# Reading an antibody interface on a tetratricopeptide repeat protein

The starting design is an antibody Fv, a heavy and a light variable domain, set against a largely helical site on a tetratricopeptide repeat protein from Phycisphaerae. Structures and binding effects alike are computed, not measured.

Target: MSNASDRLTKLQAMLERQPGDTFTLYAIGLEYKKAGDHERAIEHLDKVIQFDPGYCYAYYQKGQILETVGDIDAAKTVYQAGIASARAKGDAHALSELQGALQMIE

Starting design: VH: EVQLQQSGAELVRPGASVKLSCKASGYTFTSFSMHWVKQTPVHGLEWIGAIKPKDGKTVYNQKFKGKATLTADISSTTAYMELRSLTSEDSAVYFCISHFSPLGLDYWGQGTTLTVSS VL: DIVMTQSPSSLAVSAGEKVTLSCKSSQSVLDSELKENFLAWYQQKPGLSPTLLIYWVDMQFSGVPDRFTGSGSGTDFTLTITSVQAEDLAVYYCKQYLKKHTFGGGTKLEIK

Modelled complex:
């Protein structure tokens, strides 16, 4: 929808004011995912992980995109990294989601 | 990642004051405003007010002006709410909420039960 | 003050069913600068604090399952759960955060 590119502009302006804000980076990544721009979606999710390796759902979303583009080996690797992150944080909900996603492609 | 740890349950007498605390971790404390909400079966969720830890500015729901006082300590990443002149109407669960505007992201503490008994 | 009205007050459904929850505001919740409606949805499971599901009407918060979607415009907003699961047993609240935050009265969802 036309509203999607308008939201990206708003989110990018917010990021300029607070560079490295992982919440805004994640939101931008999801907007690119919705738009089908998988490369830019992964780019922003990678920045989320770089700034906060404990952001468990960034691994989940990256894995989902990698499945969509057919890179199953990369998706498995990313889900495994997310599982390790969720265990280190004690995030049982994220752990369950990442384990379920990995099982679906094994 | 974001954690808000609230102080424990309180049992107090009418007329007293109480100061509830909310210890924040896992994010930059000055990047979010801290909000407080009251929950009762009768009134549901009621917003009390907010404080910006960076500059200490507050805004209150008119219903709670004179009842609640919000403060924050950046060095300890802790927000406080003082409730004064307690009555049984103040018995509730109180939540602190770390709020990131303008997105509207919220992280909630576990709640503090306050019981005001005569 | 902006009054938020939710309906229904409660409902019970079977697992796998689609549910639609209504939230209506007494006036606009549109931020004039961002041109976004400051409308959020929360889930409160029994004995727990509320957690954010949706912000800006239809933006999913991190970690929220895809089955939760928000929609709406003007003063009429909707939370949809496309395939209800047993773990979705909760009270659901809407909130406006444009002016001095106000919550709706909640909708209790039960699973048969």
């Amino acid at each position: 929808m036309s509203n999607a590119s308008d939201r990206l502009t708003k989110l990018q302006a917010m990021l300029e004011r607070q560079p490295g804000d992982t919440f805004t980076l994640y939101a931008i990544g999801l907007e690119y995912k919705k738009a089908g721009d998988h490369e830019r979606a992964i780019e922003h999710l990678d920045k989320v992980i770089q700034f906060d390796p404990g952001y468990c759902y960034a691994y989940y979303q990256k894995g989902q995109i990698l499945e969509t583009v057919g890179d199953i080996d990369a998706a498995k690797t990313v889900y495994q990294a997310g599982i390790a992150s969720a265990r280190a944080k004690g995030d049982a909900h994220a752990l369950s989601e990442l384990q379920g996603a990995l099982q679906m492609i094994e | 990642e974001v954690q808000l740890q609230q102080s424990g349950a309180e049992l107090v007498r009418p007329g007293a004051s109480v100061k509830l605390s909310c210890k924040a971790s896992g994010y930059t404390f000055t990047s979010f405003s801290m909000h407080w909400v009251k929950q009762t079966p009768v009134h549901g969720l009621e917003w009390i007010g907010a404080i910006k830890p960076k500059d200490g500015k507050t805004v209150y729901n008119q219903k709670f002006k004179g009842k609640a006082t919000l403060t924050a300590d950046i060095s300890s990443t802790t927000a406080y709410m003082e409730l004064r002149s307690l009555t049984s109407e103040d018995s509730a669960v109180y939540f602190c909420i770390s709020h990131f505007s303008p997105l509207g992201l919220d992280y909630w503490g576990q709640g503090t039960t306050l019981t005001v008994s005569s | 003050d902006i009054v938020m009205t939710q309906s229904p007050s409660s409902l019970a459904v079977s697992a796998g069913e689609k549910v639609t929850l209504s939230c209506k505001s007494s006036q606009s919740v549109l931020d004039s600068e961002l041109k976004e409606n400051f409308l959020a949805w929360y889930q409160q499971k029994p004995g727990l604090s509320p957690t954010l599901l949706i912000y800006w009407v239809d933006m999913q918060f991190s970690g929220v399952p895809d089955r939760f979607t928000g929609s709406g415009s003007g003063t009429d907003f909707t939370l949809t759960i496309t395939s209800v699961q047993a773990e979705d047993l909760a009270v659901y609240y809407c909130k406006q955060y444009l002016k001095k935050h106000t919550f709706g009265g909640g909708t209790k969802l039960e699973i048969k």

Numbering is sequential along each chain. Heavy Phe32, Leu105 and Tyr107 gather around target Phe23, while heavy Pro102 and Leu103 cover target Met14. Light CDR-L1 and CDR-L2 meet target Arg7 and Lys10 through salt bridges and backbone hydrogen bonds, and light Ser62 rests against target Tyr26 and Tyr55. Each mutant is built on the current lead and compared with it.

## Heavy Y107F

What happens when this CDR-H3 tyrosine loses its hydroxyl?

Prediction: The mutant scores above the starting design and becomes the current lead. Either ring packs against target Phe23, so a less polar side chain may simply suit this greasy spot. Elsewhere, light Ser62 gains a hydrogen bond to target Tyr55, which could also contribute.

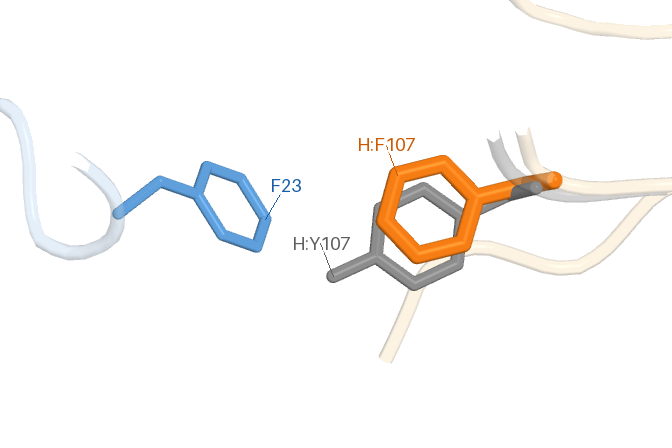
Heavy Y107F beside target Phe23, with the old side chain gray, the new one orange and the target's residues blue. Here and below, any dashes link polar atoms that lie close in one sampled model; a bond that most other predictions lack is treated as absent in the text.

## Light W56Y

How does tyrosine compare with tryptophan in CDR-L2?

Prediction: It is strongly disfavored by the calculation. Light Trp56 lies across target Arg7, Leu11 and Met14, with a backbone hydrogen bond to Arg7. The mutant has no reliable pose, but tyrosine's smaller ring plausibly cannot span the same surface.

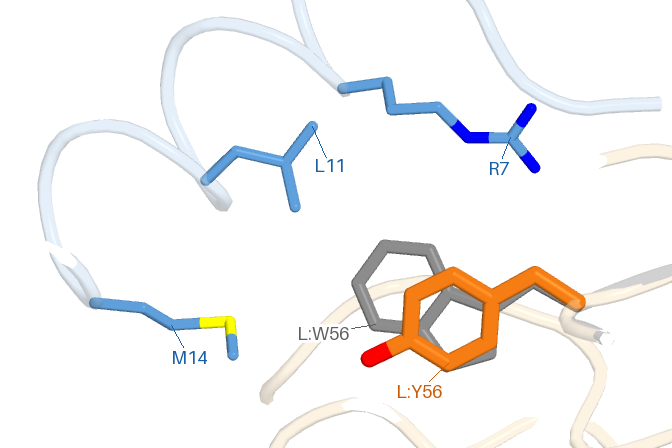
Light W56Y, laid onto the earlier pose, with target Arg7, Leu11 and Met14.

## Light L34F and E36W

What do two aromatic replacements do in CDR-L1?

Prediction: The pair scores far below the current lead, and its placement is uncertain. Light Leu34 makes a backbone hydrogen bond to target Lys10, while light Glu36 forms salt bridges with target Arg7 and Lys10 and a hydrogen bond to target Ser2. Losing the charge is a likely cause, though the replacements cannot be separated here.

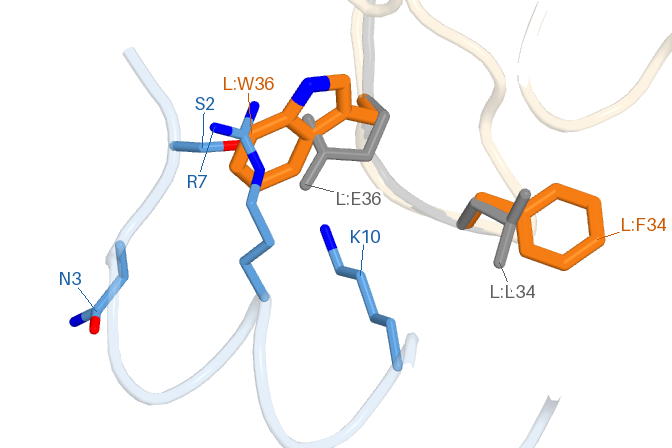
Light L34F and E36W, laid onto the earlier pose, near target Ser2, Arg7 and Lys10.

## Heavy L105I and light S62M

How does the design respond to isoleucine in CDR-H3 and methionine in CDR-L2?

Prediction: Predicted affinity increases, and both replacements enter the current lead. Heavy Ile105 touches target Phe23, as leucine did. Light Met62 gives up serine's hydrogen bond to target Tyr55, keeps the packing on Tyr26 and Tyr55, and reaches target Tyr57. A long, nonpolar side chain seems suited to these rings, but the credit belongs to the pair.

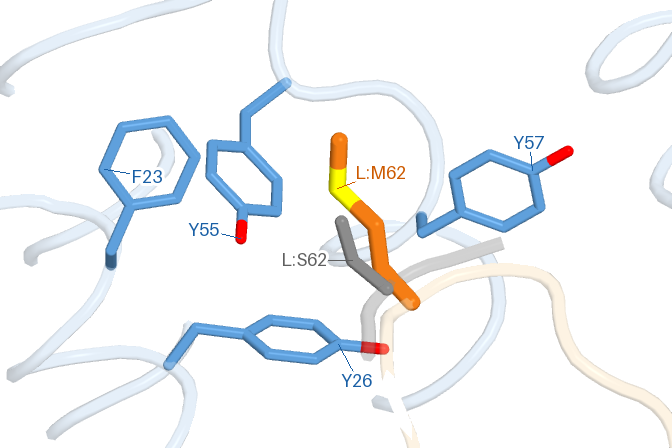
Light S62M with target Phe23, Tyr26, Tyr55 and Tyr57.

## Light E36Y

What follows when tyrosine takes this glutamate's place?

Prediction: Predicted binding is much weaker. No dependable pose emerges. Tyrosine can form hydrogen bonds, but it adds bulk and lacks the negative charge that pairs with target Arg7 and Lys10; either difference could matter.

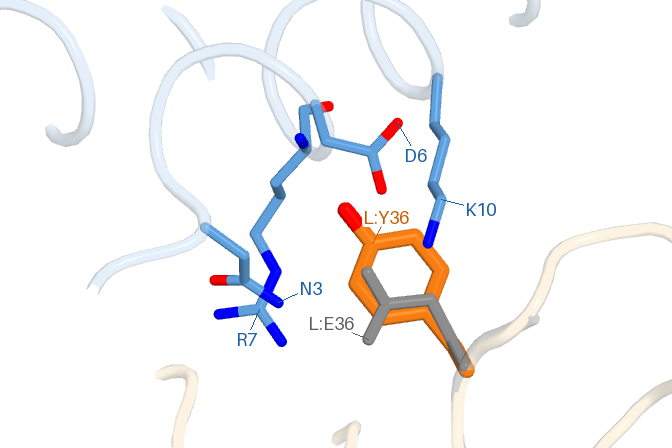
Light E36Y, laid onto the earlier pose, near target Arg7 and Lys10.

## Light E36Q

What about glutamine, which has nearly the shape of glutamate?

Prediction: This replacement is computed to be highly unfavorable, again without a trustworthy pose. Glutamine preserves length and polarity but cannot form salt bridges with target Arg7 and Lys10. That points to the charge itself as the feature needed.

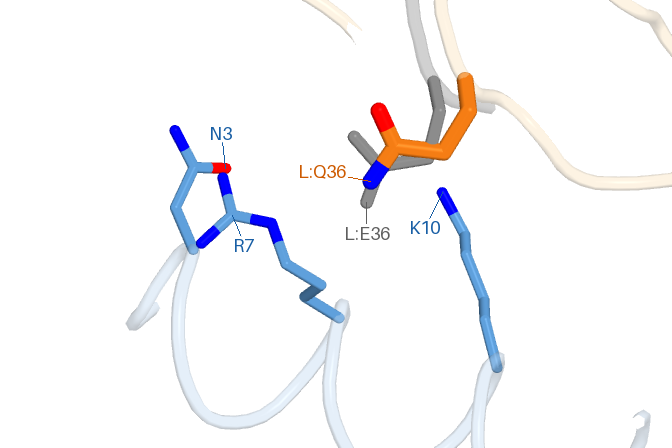
Light E36Q with target Asn3, Arg7 and Lys10.

## Heavy P102L and light E36I

How do branched, nonpolar side chains fare at these positions?

Prediction: The mutant scores far below the current lead. It cannot be placed with confidence. Heavy Pro102 normally rests on target Met14 and may stiffen CDR-H3, but removing the salt bridges of light Glu36 could explain the result alone, so little is learned about the proline.

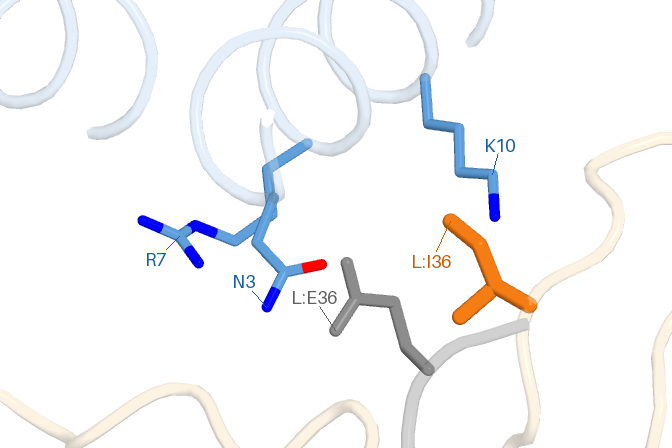
Light E36I with target Asn3, Arg7 and Lys10.

## Heavy F107L and light D58N

What comes of exchanging a ring for leucine and an acid for its amide?

Prediction: Predicted affinity is about unchanged, and neither replacement is kept. Heavy Leu107 only grazes target Phe23, where phenylalanine packed against it. Light Asn58 makes a hydrogen bond to target Arg7 in place of aspartate's salt bridge. Both changes may be mild, or their effects may cancel.

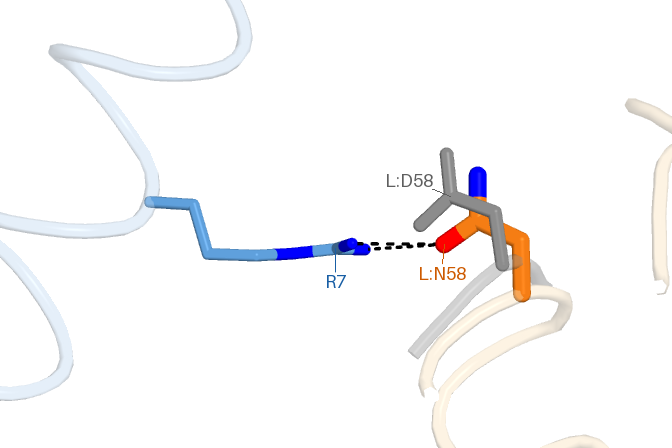
Light D58N beside target Arg7.

## Heavy F100K

What does a positive charge do at this CDR-H3 position?

Prediction: Lysine is favored by the calculation and joins the current lead. Heavy Phe100 lay against Asp21, an acidic residue in a target loop. Lys100 forms a salt bridge with it and a hydrogen bond to target Gln18. The gain probably comes from giving these polar residues a complementary partner.

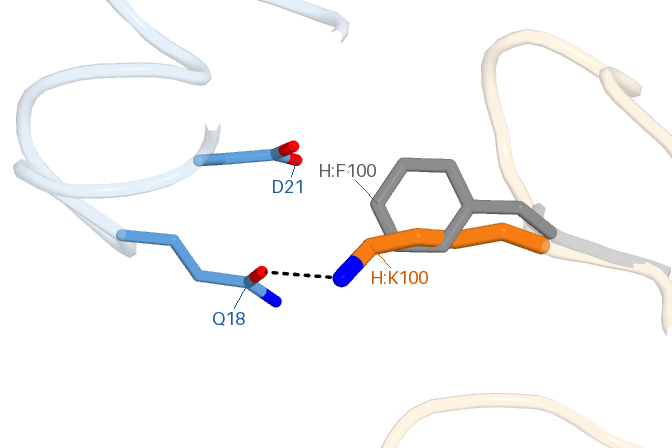
Heavy F100K with target Gln18 and Asp21.

## Heavy L103S

How does a small, polar residue behave farther along CDR-H3?

Prediction: Predicted affinity decreases. Heavy Leu103 packs against both target Met14 and Phe23, whereas serine merely brushes Met14. The shorter side chain presumably leaves this hydrophobic patch poorly covered.

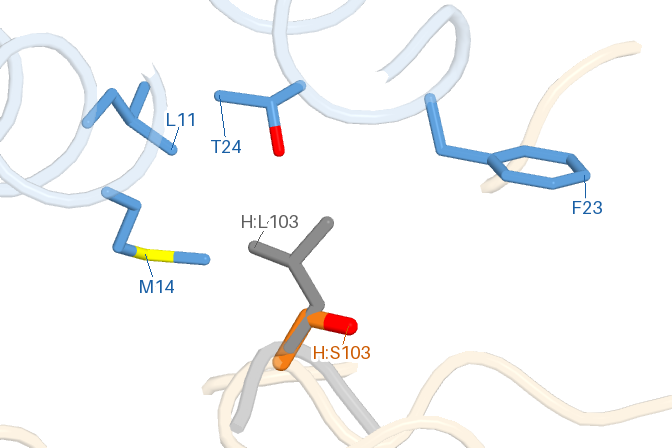
Heavy L103S with target Leu11, Met14, Phe23 and Thr24.

## Light E36W and Y55M

What happens when tryptophan in CDR-L1 is combined with a framework methionine?

Prediction: The combination is strongly disfavored by the calculation. Light Trp36 packs on target Arg7 and Lys10 without salt bridges, and the backbone hydrogen bonds from light Lys35 to Lys10 and light Trp56 to Arg7 disappear. Light Met55 loses tyrosine's faint contact with target Ala27. Its share is unknown, but the result fits the idea that packing cannot stand in for the charge of light Glu36.

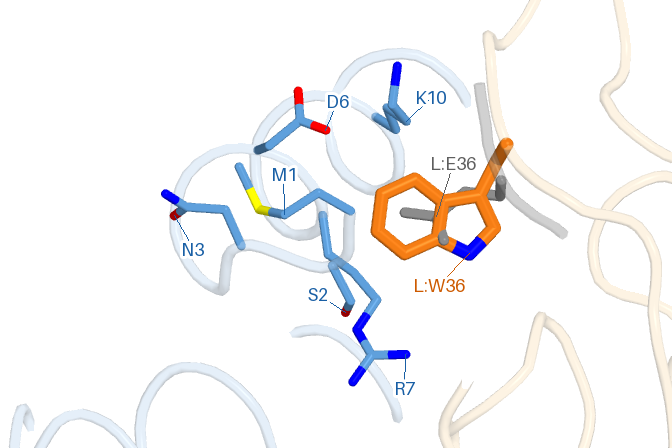
Light E36W with target residues including Arg7 and Lys10.

## Heavy I105P and F107Y

What is the effect of adding a proline and restoring the original tyrosine?

Prediction: Predicted binding is far weaker. Heavy Pro105 has no lasting target contact, whereas isoleucine packed on target Phe23; heavy Tyr107 still touches that ring. Proline may also distort the loop, but tyrosine already scored below phenylalanine here, so both could contribute.

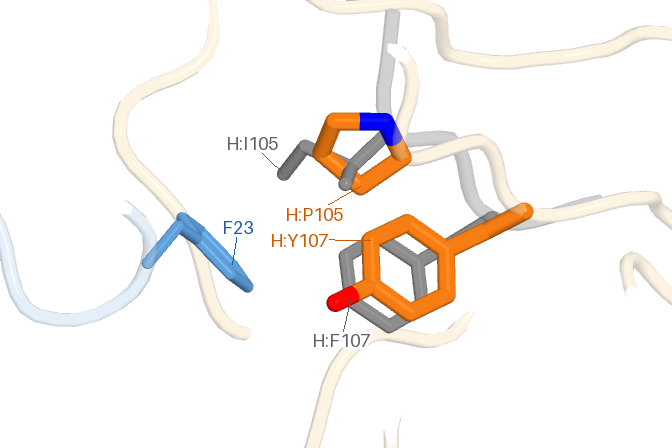
Heavy I105P and F107Y beside target Phe23.

## Light N37D

Does another acid in CDR-L1 make a difference?

Prediction: The mutant scores about level with the current lead and is not kept. Neither asparagine nor aspartate holds a steady target contact, although light Met59 picks up packing on target Ala27. An added charge apparently does little without a partner.

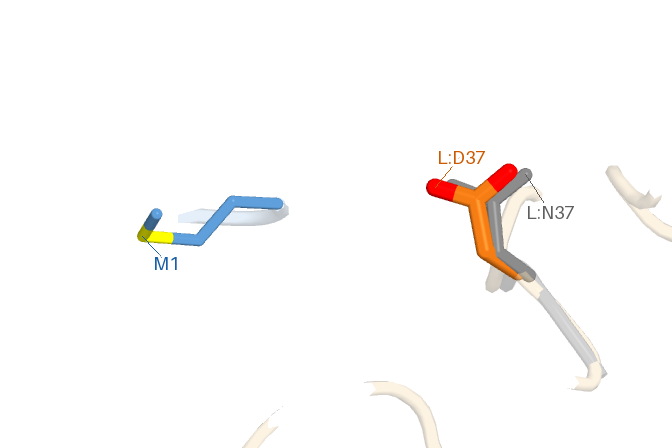
Light N37D with target Met1.

## Light D58L

How does leucine compare with this CDR-L2 aspartate?

Prediction: The calculation shows no clear preference, so aspartate stays. Light Leu58 trades the salt bridge with target Arg7 for packing on target Met1 and Arg7, and light Met59 gains contact with target Glu31. Meanwhile, Arg7 loses its salt bridge with light Glu36 and its contacts with light Trp56. New packing may compensate, though the contacts do not fully explain the even result.

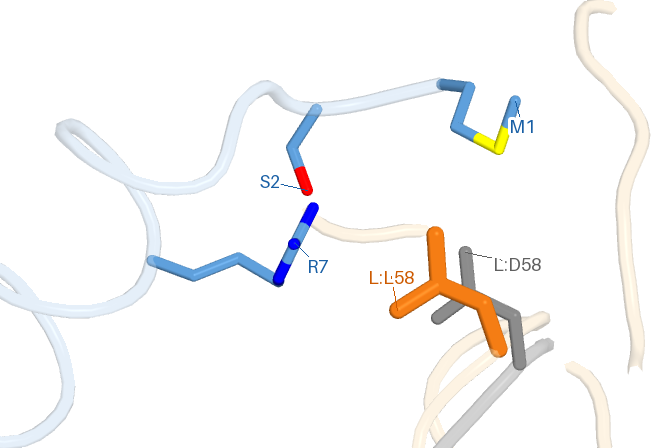
Light D58L with target Met1, Ser2 and Arg7.

## Heavy K100R and light L34F

What results from a different positive residue in CDR-H3 and a ring in CDR-L1?

Prediction: The pair is computed to be unfavorable and is set aside. Heavy Arg100 packs on target Phe23, abandoning lysine's bonds to target Gln18 and Asp21. Around Phe23, heavy Phe32 loses contact while light Phe61 and Met62 gain it. Light Phe34 keeps the backbone hydrogen bond to target Lys10 and adds packing on target Met14. The lost polar contacts are a plausible cause, but neither replacement is tested alone.

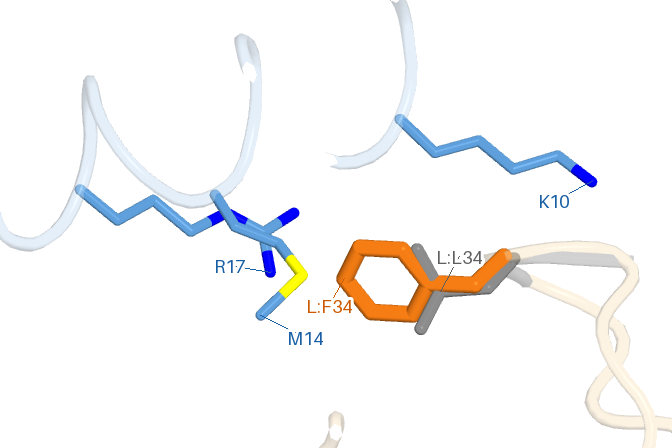
Light L34F with target Lys10, Met14 and Arg17.

## The final design

The best design overall carries heavy F100K, L105I and Y107F with light S62M. It scores far above the start, and its interface is predicted with confidence.

Final design: VH: EVQLQQSGAELVRPGASVKLSCKASGYTFTSFSMHWVKQTPVHGLEWIGAIKPKDGKTVYNQKFKGKATLTADISSTTAYMELRSLTSEDSAVYFCISHKSPLGIDFWGQGTTLTVSS VL: DIVMTQSPSSLAVSAGEKVTLSCKSSQSVLDSELKENFLAWYQQKPGLSPTLLIYWVDMQFMGVPDRFTGSGSGTDFTLTITSVQAEDLAVYYCKQYLKKHTFGGGTKLEIK

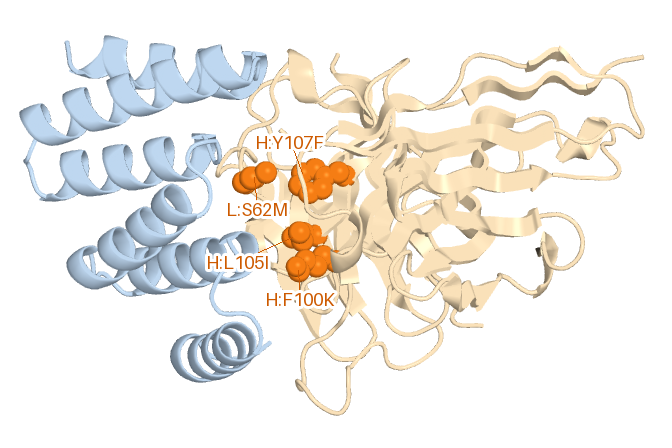
The final complex, with the target pale blue, the binder pale orange and side chains that differ from the start as orange spheres.

## What this target wants

At target Arg7 and Lys10, the predictions favor a negative charge from light Glu36, with the broad ring of light Trp56 covering target Arg7, Leu11 and Met14. Light position 58 is more forgiving, as is position 37 toward aspartate.

Around target Met14 and Phe23, they favor nonpolar packing from heavy Leu103, Ile105 and Phe107. Target Gln18 and Asp21 are best served by heavy Lys100. Light Met62 appears to suit target Tyr26, Tyr55 and Tyr57, although its predicted benefit is shared with heavy Ile105.

The calculations argue against neutralizing light Glu36, shrinking light Trp56 to tyrosine or putting serine at heavy 103. Proline at heavy 105 and arginine at heavy 100 also warrant caution, though each appears only alongside another replacement.